Client: The target is toluene monooxygenase from Alphaproteobacteria, possibly just one domain of it.

Target sequence: MDSFPLVINFQGDYGMKVMMVDPDTTTIGEVARIAHDELVGVVVKPLPPGTRLVVRRHTDGQPLDDGKTVAAAGLVFLEAVDIVHG

Starting binder: GLSFYLNGKVDVEIFRSFARKVFEIYNKAKSIEEFTEDLIEAIKEFRDKVLAARKSPDPINERLPVSVSSEELGSHDLEFRITDDDVKLVN

Predicted starting complex, target first:
Amino acid sequence: MDSFPLVINFQGDYGMKVMMVDPDTTTIGEVARIAHDELVGVVVKPLPPGTRLVVRRHTDGQPLDDGKTVAAAGLVFLEAVDIVHG
Amino acid sequence: GLSFYLNGKVDVEIFRSFARKVFEIYNKAKSIEEFTEDLIEAIKEFRDKVLAARKSPDPINERLPVSVSSEELGSHDLEFRITDDDVKLVN
Repeated sequence: MDSFPLVINFQGDYGMKVMMVDPDTTTIGEVARIAHDELVGVVVKPLPPGTRLVVRRHTDGQPLDDGKTVAAAGLVFLEAVDIVHG
Repeated sequence: GLSFYLNGKVDVEIFRSFARKVFEIYNKAKSIEEFTEDLIEAIKEFRDKVLAARKSPDPINERLPVSVSSEELGSHDLEFRITDDDVKLVN
């Protein structure tokens, strides 16, 4: 159930958003893709197939593993992450 | 659910503080009218923090799209216009 809010700082194309996810099933890679897809047609062009997005914990810049769920990555309520093109 | 975004650069901690307030409003509001009214006041507080933190004299003229849905509120796509002097719903 999508009940867990994250703050997304989308670098490169500039935007800040809040999105709600299911922390037990939504992966870090999915966060990046969903956030990008919601901004396509507003501030960004559609992703070419195979485009990589890197998610970093905002407080320390640590890259997060795309395959981990939000909970497994240790993100907390309303934690900020930075999304950049890798 | 609840989703909103702001185009442009704002201090992350100011944005997080605003996001926390919006989430609290979302969880407490019993109607879309209550949500909208409380959200306008939260946006004004956010604007004031942004103005206090910036160095530029340029006026604020921004749009804030907000998507909200729940059993109590229904589903709505709202847009607010934020200026130095006012915050108002534009759709």

Consultant: Every structure and binding change here is a computational prediction, not an experimental observation.

Client: The binder's Arg16, in its first helix, lies against target Val7 and hydrogen-bonds to the backbone of Leu78. Could R16Y give the binder a tighter hold?

Consultant: No, the predicted hold is looser. Tyrosine rests on Leu78 but loses the hydrogen bond and the Val7 contact. A rigid ring probably substitutes poorly for arginine's flexible, charged chain.

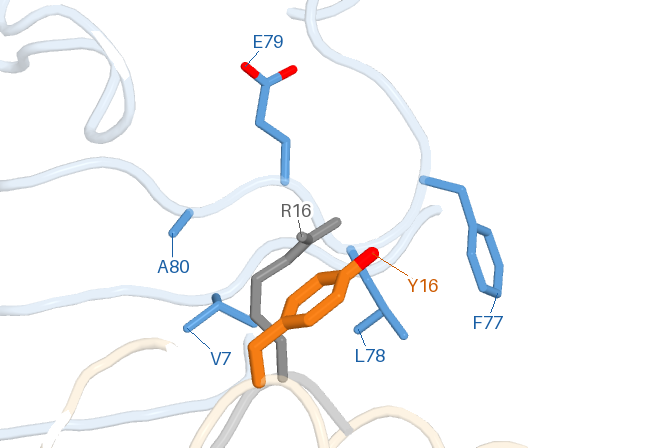
R16Y near target Val7 and Leu78, with the old side chain gray, the new one orange and target residues blue. The close-ups each come from a single predicted structure, whose polar contacts are dashed; the discussion ignores those that don't recur across predictions.

Client: Val12, in the same helix, touches target Met16 and His58. Is binding preserved, improved or reduced following V12H?

Consultant: Reduced, in the prediction. Histidine keeps those contacts and hydrogen-bonds to target Asn9, but binder Ser3 loses its bonds to target Lys17 and Val18. The larger ring may shift how the binder sits.

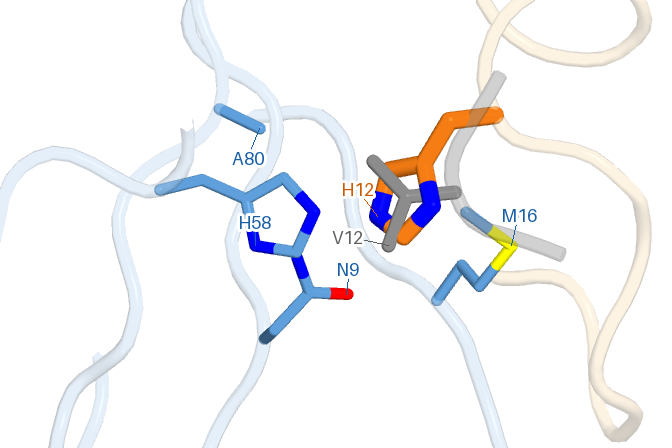
V12H with target Asn9, Met16 and His58.

Client: Tyr5, on the binder's first strand, packs against target Lys17, Leu39 and Val42. Is the effect of Y5R on affinity positive, negative or null?

Consultant: Positive, as modelled, so this mutant becomes the baseline. Arginine forms a salt bridge with target Asp13 and lies along Gly15, Lys17 and Val43. Binder Lys9 also gains hydrogen bonds to target Asn9, Asp13 and Tyr14. Pairing the charges and securing the binder's loop probably outweigh the loss of Ser3's hydrogen bonds.

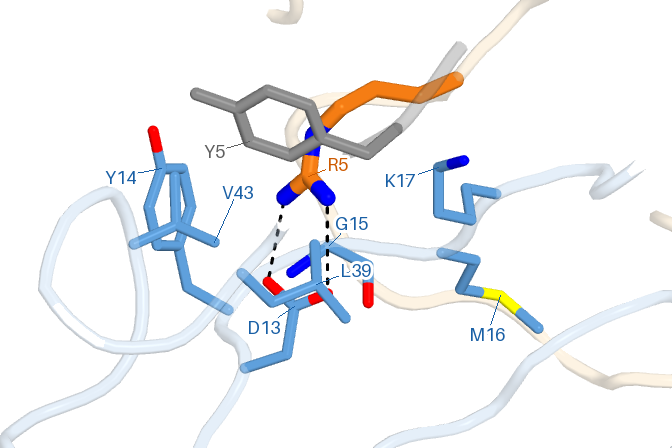
Y5R with target Asp13, Lys17 and Val43.

Client: With Arg5 now paired to target Asp13, is R5V favourable or unfavourable for binding?

Consultant: The prediction is unfavourable. Valine touches target Lys17, Leu39 and Val43, but the salt bridge goes, along with the bonds Lys9 had gained. Hydrophobic contact seems insufficient to replace them.

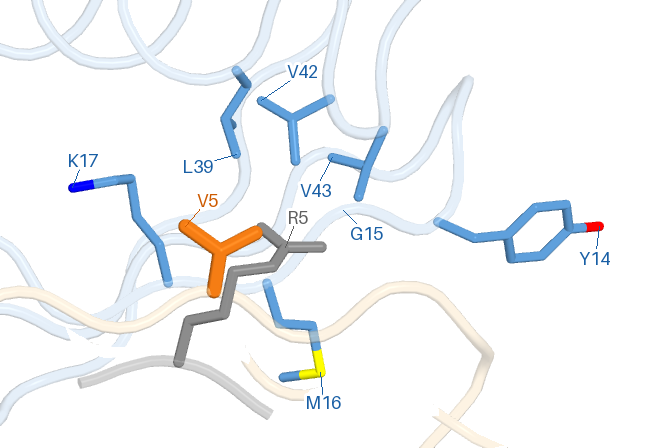
R5V with target Lys17, Leu39 and Val43.

Client: Consider F4W. Binder Phe4 pairs backbone to backbone with target Val18 and packs against it. Does the mutation raise, lower or preserve binding?

Consultant: It is predicted to preserve it, and the baseline stays. Tryptophan keeps both interactions. Binder Arg20 gains contact with target Phe77 and Leu78 while Lys9 loses some hydrogen bonds, changes that may cancel.

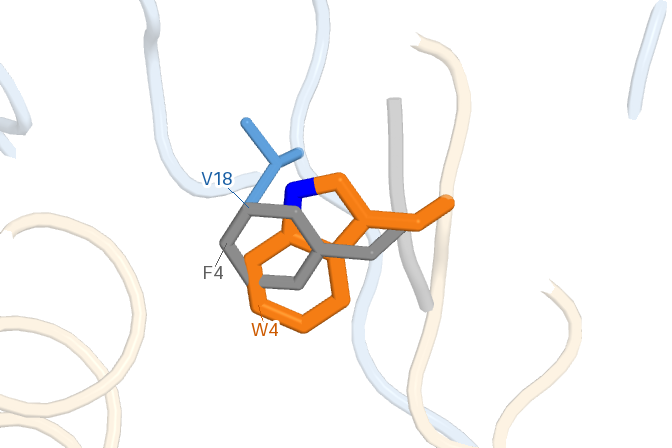
F4W beside target Val18.

Client: Phe4 meets target Val18, while in the binder's helix Ala19 rests on Leu78 and Arg20 grazes it. Could F4Y/A19I/R20Y tighten the hold?

Consultant: No, the computed hold is much looser. Tyr4 keeps the strand pairing, Ile19 reaches target Val18, and Tyr20 hydrogen-bonds to the backbone of Phe77. However, binder Phe23 loses Val18. Crowding is plausible, though this mutant cannot single out one mutation.

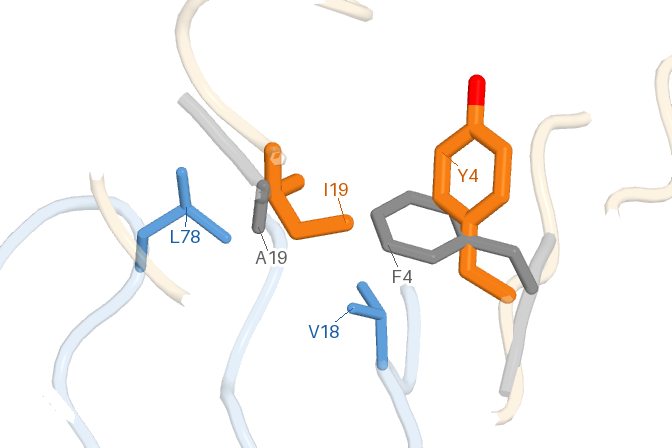
F4Y/A19I with target Val18 and Leu78.

Client: Binder Ser3, on the first strand, now only brushes target Val18. Does S3T preserve, improve or reduce binding?

Consultant: It improves predicted binding and is carried forward. Threonine lightly touches target Val18 and Met20. Such faint contacts explain little, although its branched side chain generally suits a strand and may steady this one.

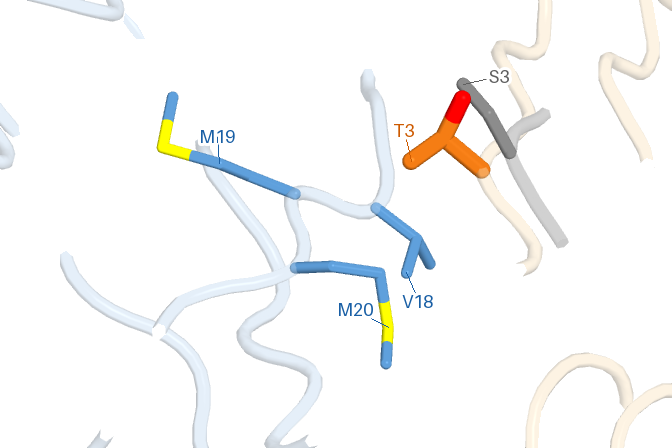
S3T near target Val18 and Met20.

Client: Asp58 sits in a binder loop with no lasting target contact. Is the effect of D58P positive, negative or null?

Consultant: Negative, by prediction. Proline makes no steady contact either, yet binder Gly8 loses its backbone bond with target Tyr14. Any effect is presumably indirect, perhaps through a stiffer loop.

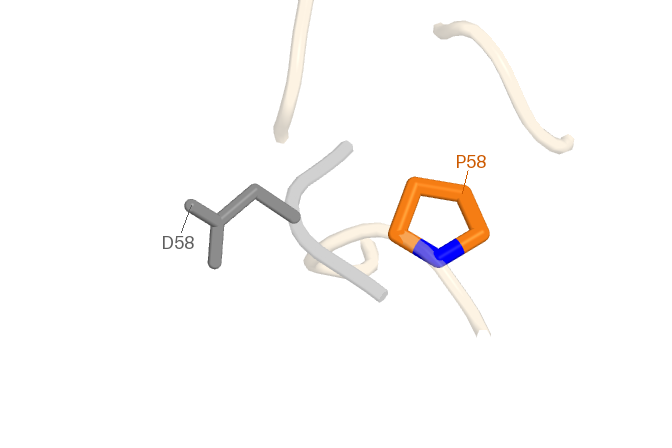
D58P, with no target residue close enough to show.

Client: In the binder's loops, Asn7 touches target Tyr14, Gly8 bonds to its backbone, and Arg54 has no steady target contact. Is N7S/G8R/R54Q favourable or unfavourable?

Consultant: Favourable in the model, making it the new baseline. Ser7 and Arg8 only skim the target around Tyr14 and Gly15, and Gln54 makes no steady contact. Binder Lys9 trades a bond to the backbone of target Gly15 for one to Phe10, and binder Phe15 regains Lys17. The loop may settle better, but no single mutation can take the credit.

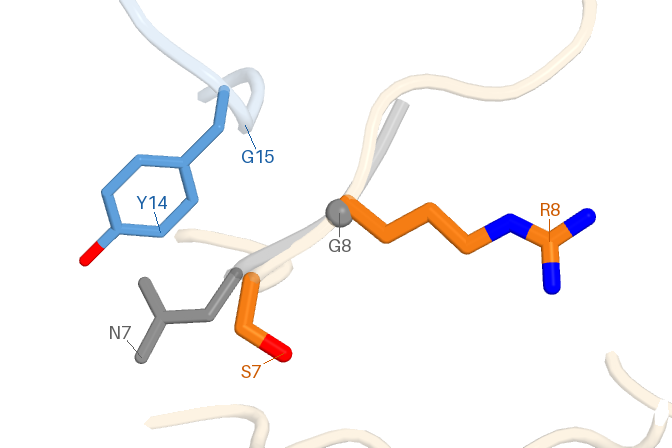
N7S/G8R beside target Tyr14 and Gly15.

Client: Binder Arg16 still hydrogen-bonds to the backbone of target Leu78. Does R16Q raise, lower or preserve binding?

Consultant: It lowers predicted binding, even though glutamine keeps that bond. The contacts don't explain this. Arginine's length or its charge, near target Glu79, may matter too.

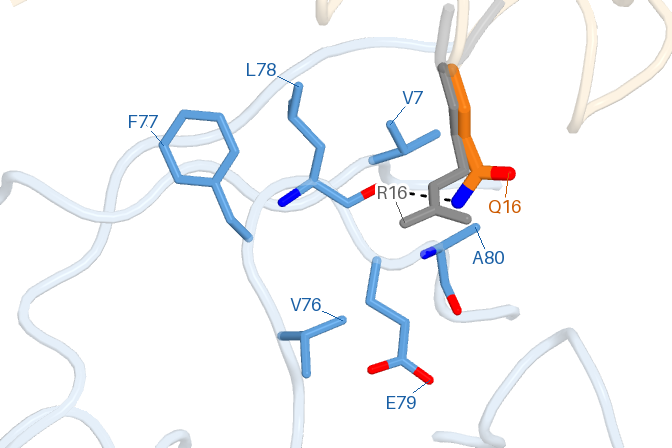
R16Q with target Leu78 and Glu79.

Client: Asn27, in the binder's first helix, has no stable contact with the target. Could N27D tighten the hold?

Consultant: No, the modelled hold stays similar, and the baseline is unchanged. Aspartate also stays clear of the target, so the added charge probably has little to act on.

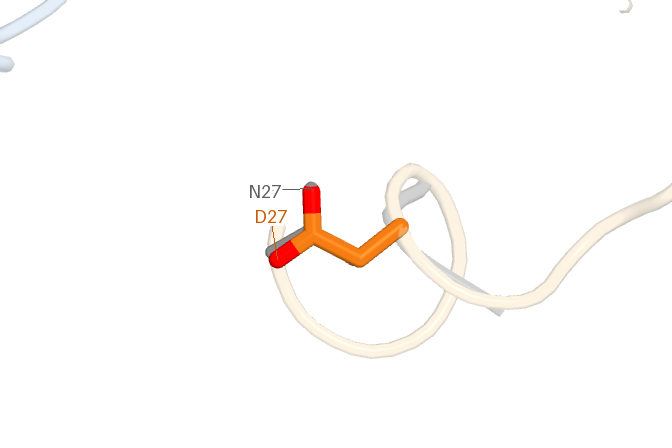
N27D, with no target residue near enough to draw.

Client: Binder Arg5 pairs with target Asp13 and touches Lys17 and Val43. On this baseline, is binding preserved, improved or reduced following R5Y?

Consultant: Greatly reduced, in the prediction. Tyrosine packs against target Lys17, Leu39, Val42 and Val43, but the salt bridge disappears and binder Lys9 lets go of Asp13 and Tyr14. Broader packing again seems a poor exchange for that polar network.

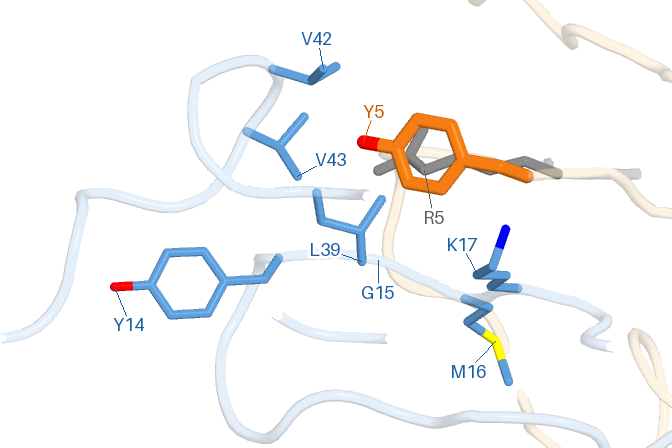
R5Y with target Lys17, Leu39, Val42 and Val43.

Client: Binder Leu6, on the first strand, pairs its backbone with target Met16. Is the effect of L6N positive, negative or null?

Consultant: The computed effect is strongly negative. Asparagine keeps the pairing and adds a bond to the Met16 backbone, while binder Arg5 loses target Val43. The contacts hardly account for so large a drop. Leucine may be needed to pack the binder's own core and support the strand.

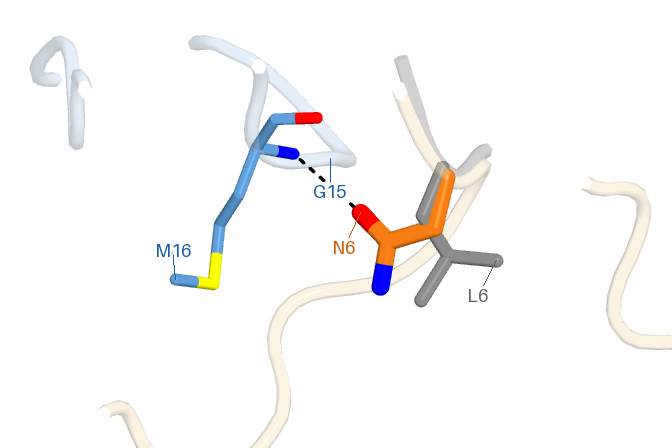
L6N beside target Gly15 and Met16.

Client: Returning to binder Arg16 and its bond to the target's Leu78 backbone, is R16Y favourable or unfavourable on the present baseline?

Consultant: Predicted to be very unfavourable. No reliable bound arrangement emerges, so I cannot describe tyrosine's contacts. The result agrees with the earlier signs that this position prefers arginine.

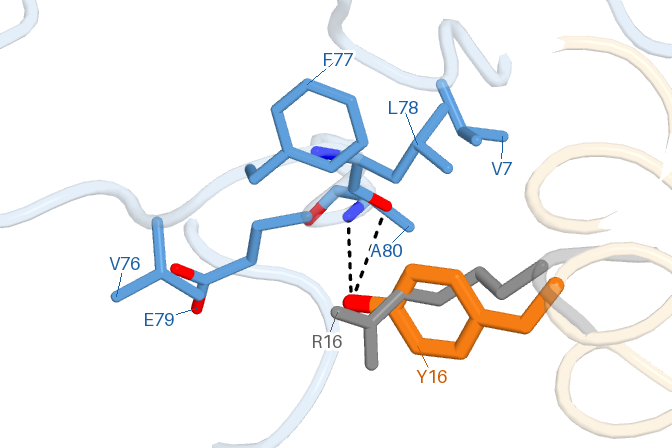
R16Y near target Phe77, Leu78 and Glu79.

Client: Consider A19I alone, where the binder's alanine rests on target Leu78. Does it raise, lower or preserve binding?

Consultant: It sharply lowers predicted binding. Isoleucine touches target Val18 as well as Leu78, but binder Phe23 loses Val18 and Phe77, and binder Phe15 loses Lys17. The extra bulk probably props the helix away from the target. That could also explain the loss with F4Y/A19I/R20Y.

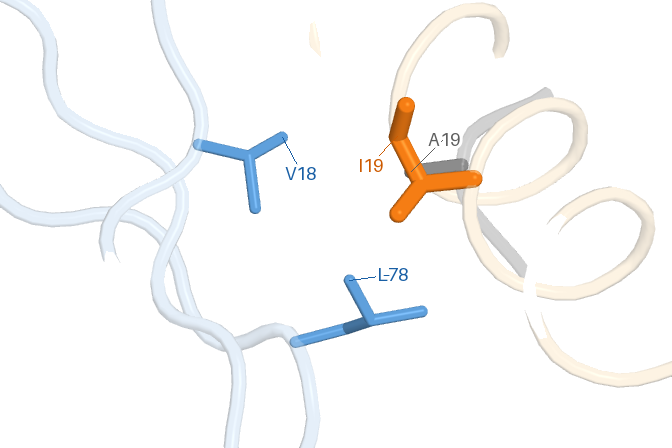
A19I with target Val18 and Leu78.

Client: Could R5N, replacing the arginine that meets target Asp13, Lys17 and Val43, give a tighter hold?

Consultant: No, a far looser one is expected. Asparagine touches only Lys17. Polarity alone seems inadequate without arginine's reach and positive charge.

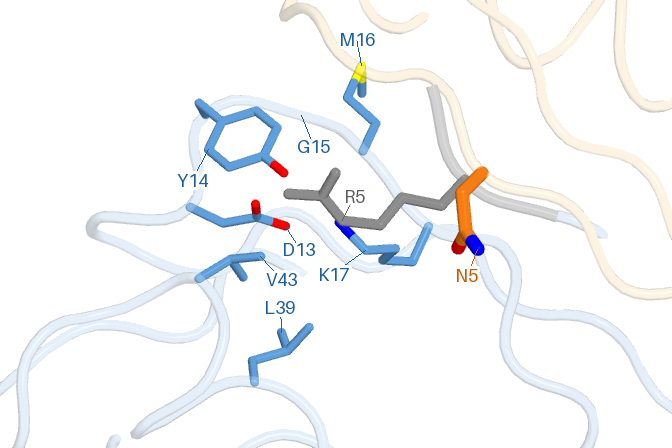
R5N with target Asp13, Lys17 and Val43.

Client: Phe23, in the binder's first helix, nestles among target Pro5, Val18, Met20, Phe77 and Leu78. Does F23H preserve, improve or reduce binding?

Consultant: It reduces modelled binding. Histidine keeps Pro5, Met20 and Phe77 but loses Val18 and Leu78. A smaller, more polar ring probably covers this hydrophobic patch less well.

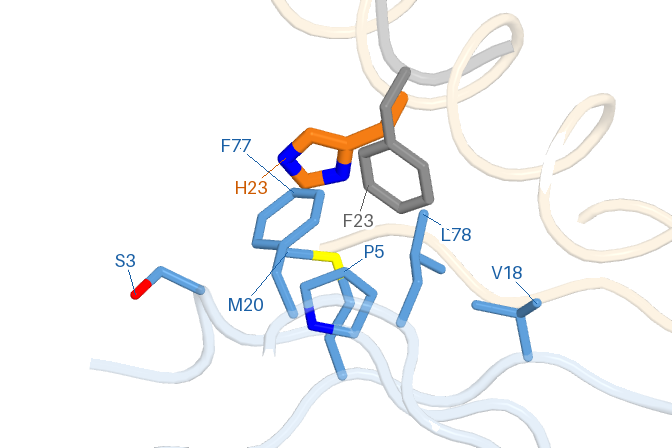
F23H among target Pro5, Val18, Met20, Phe77 and Leu78.

Client: Binder Arg5 has its salt bridge to target Asp13, while Ser7 and Arg8 skim Tyr14 and Gly15. Is the effect of R5Y/S7N/R8Q positive, negative or null?

Consultant: Strongly negative, as predicted by the model. Tyr5 meets target Lys17, Leu39 and Val42, Asn7 touches Val43, and Gln8 grazes Tyr14 and Met16. The salt bridge is gone, as are binder Lys9's bonds to Asp13 and Tyr14. R5Y alone gave a similar loss, so it may well account for this one.

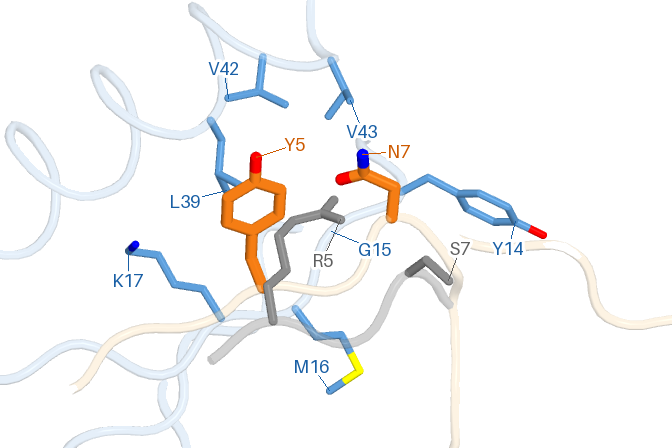
R5Y/S7N with target Lys17, Leu39, Val42 and Val43.

Client: Which design comes out best overall?

Consultant: The one carrying S3T/Y5R/N7S/G8R/R54Q. It is predicted to bind far better than the start, with a confidently modelled interface.

Final binder: GLTFRLSRKVDVEIFRSFARKVFEIYNKAKSIEEFTEDLIEAIKEFRDKVLAAQKSPDPINERLPVSVSSEELGSHDLEFRITDDDVKLVN

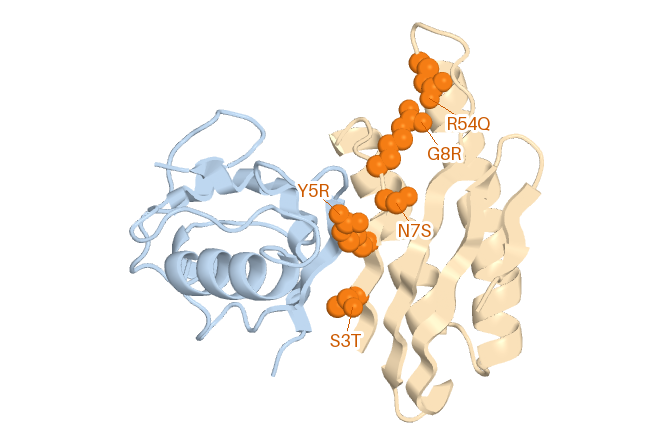
The whole final complex, with the target pale blue, the binder pale orange and side chains that differ from the start as orange spheres.

Client: What does this target want from a binder?

Consultant: The predictions favor a strand that pairs with target Val18 and Met16 through binder positions 4 and 6. Position 3 does better with threonine than serine, position 4 accepts phenylalanine or tryptophan, and position 6 prefers leucine to asparagine. Position 5 wants arginine, long and positive, to reach target Asp13. In the following loop, Lys9 hydrogen-bonds to target Asn9, Phe10, Asp13 and Tyr14. Ser7 and Arg8 are supported only as a set with Gln54.

Along the binder's helix, the predictions favor a compact Val12 against target His58, Arg16 at the Leu78 backbone, and a small Ala19 against Leu78. Phe15 covers target Val7 and Met16 through Val18, though it was never varied, and Phe23 supplies a large nonpolar ring for the patch around Met20 and Phe77.

They argue against replacing either Arg5 or Arg16, adding bulk at 12 or 19, putting polar residues at 6 or 23, and introducing proline at 58. An added contact is no sure gain, especially when it displaces the ones already holding the strand, loop and helix in place.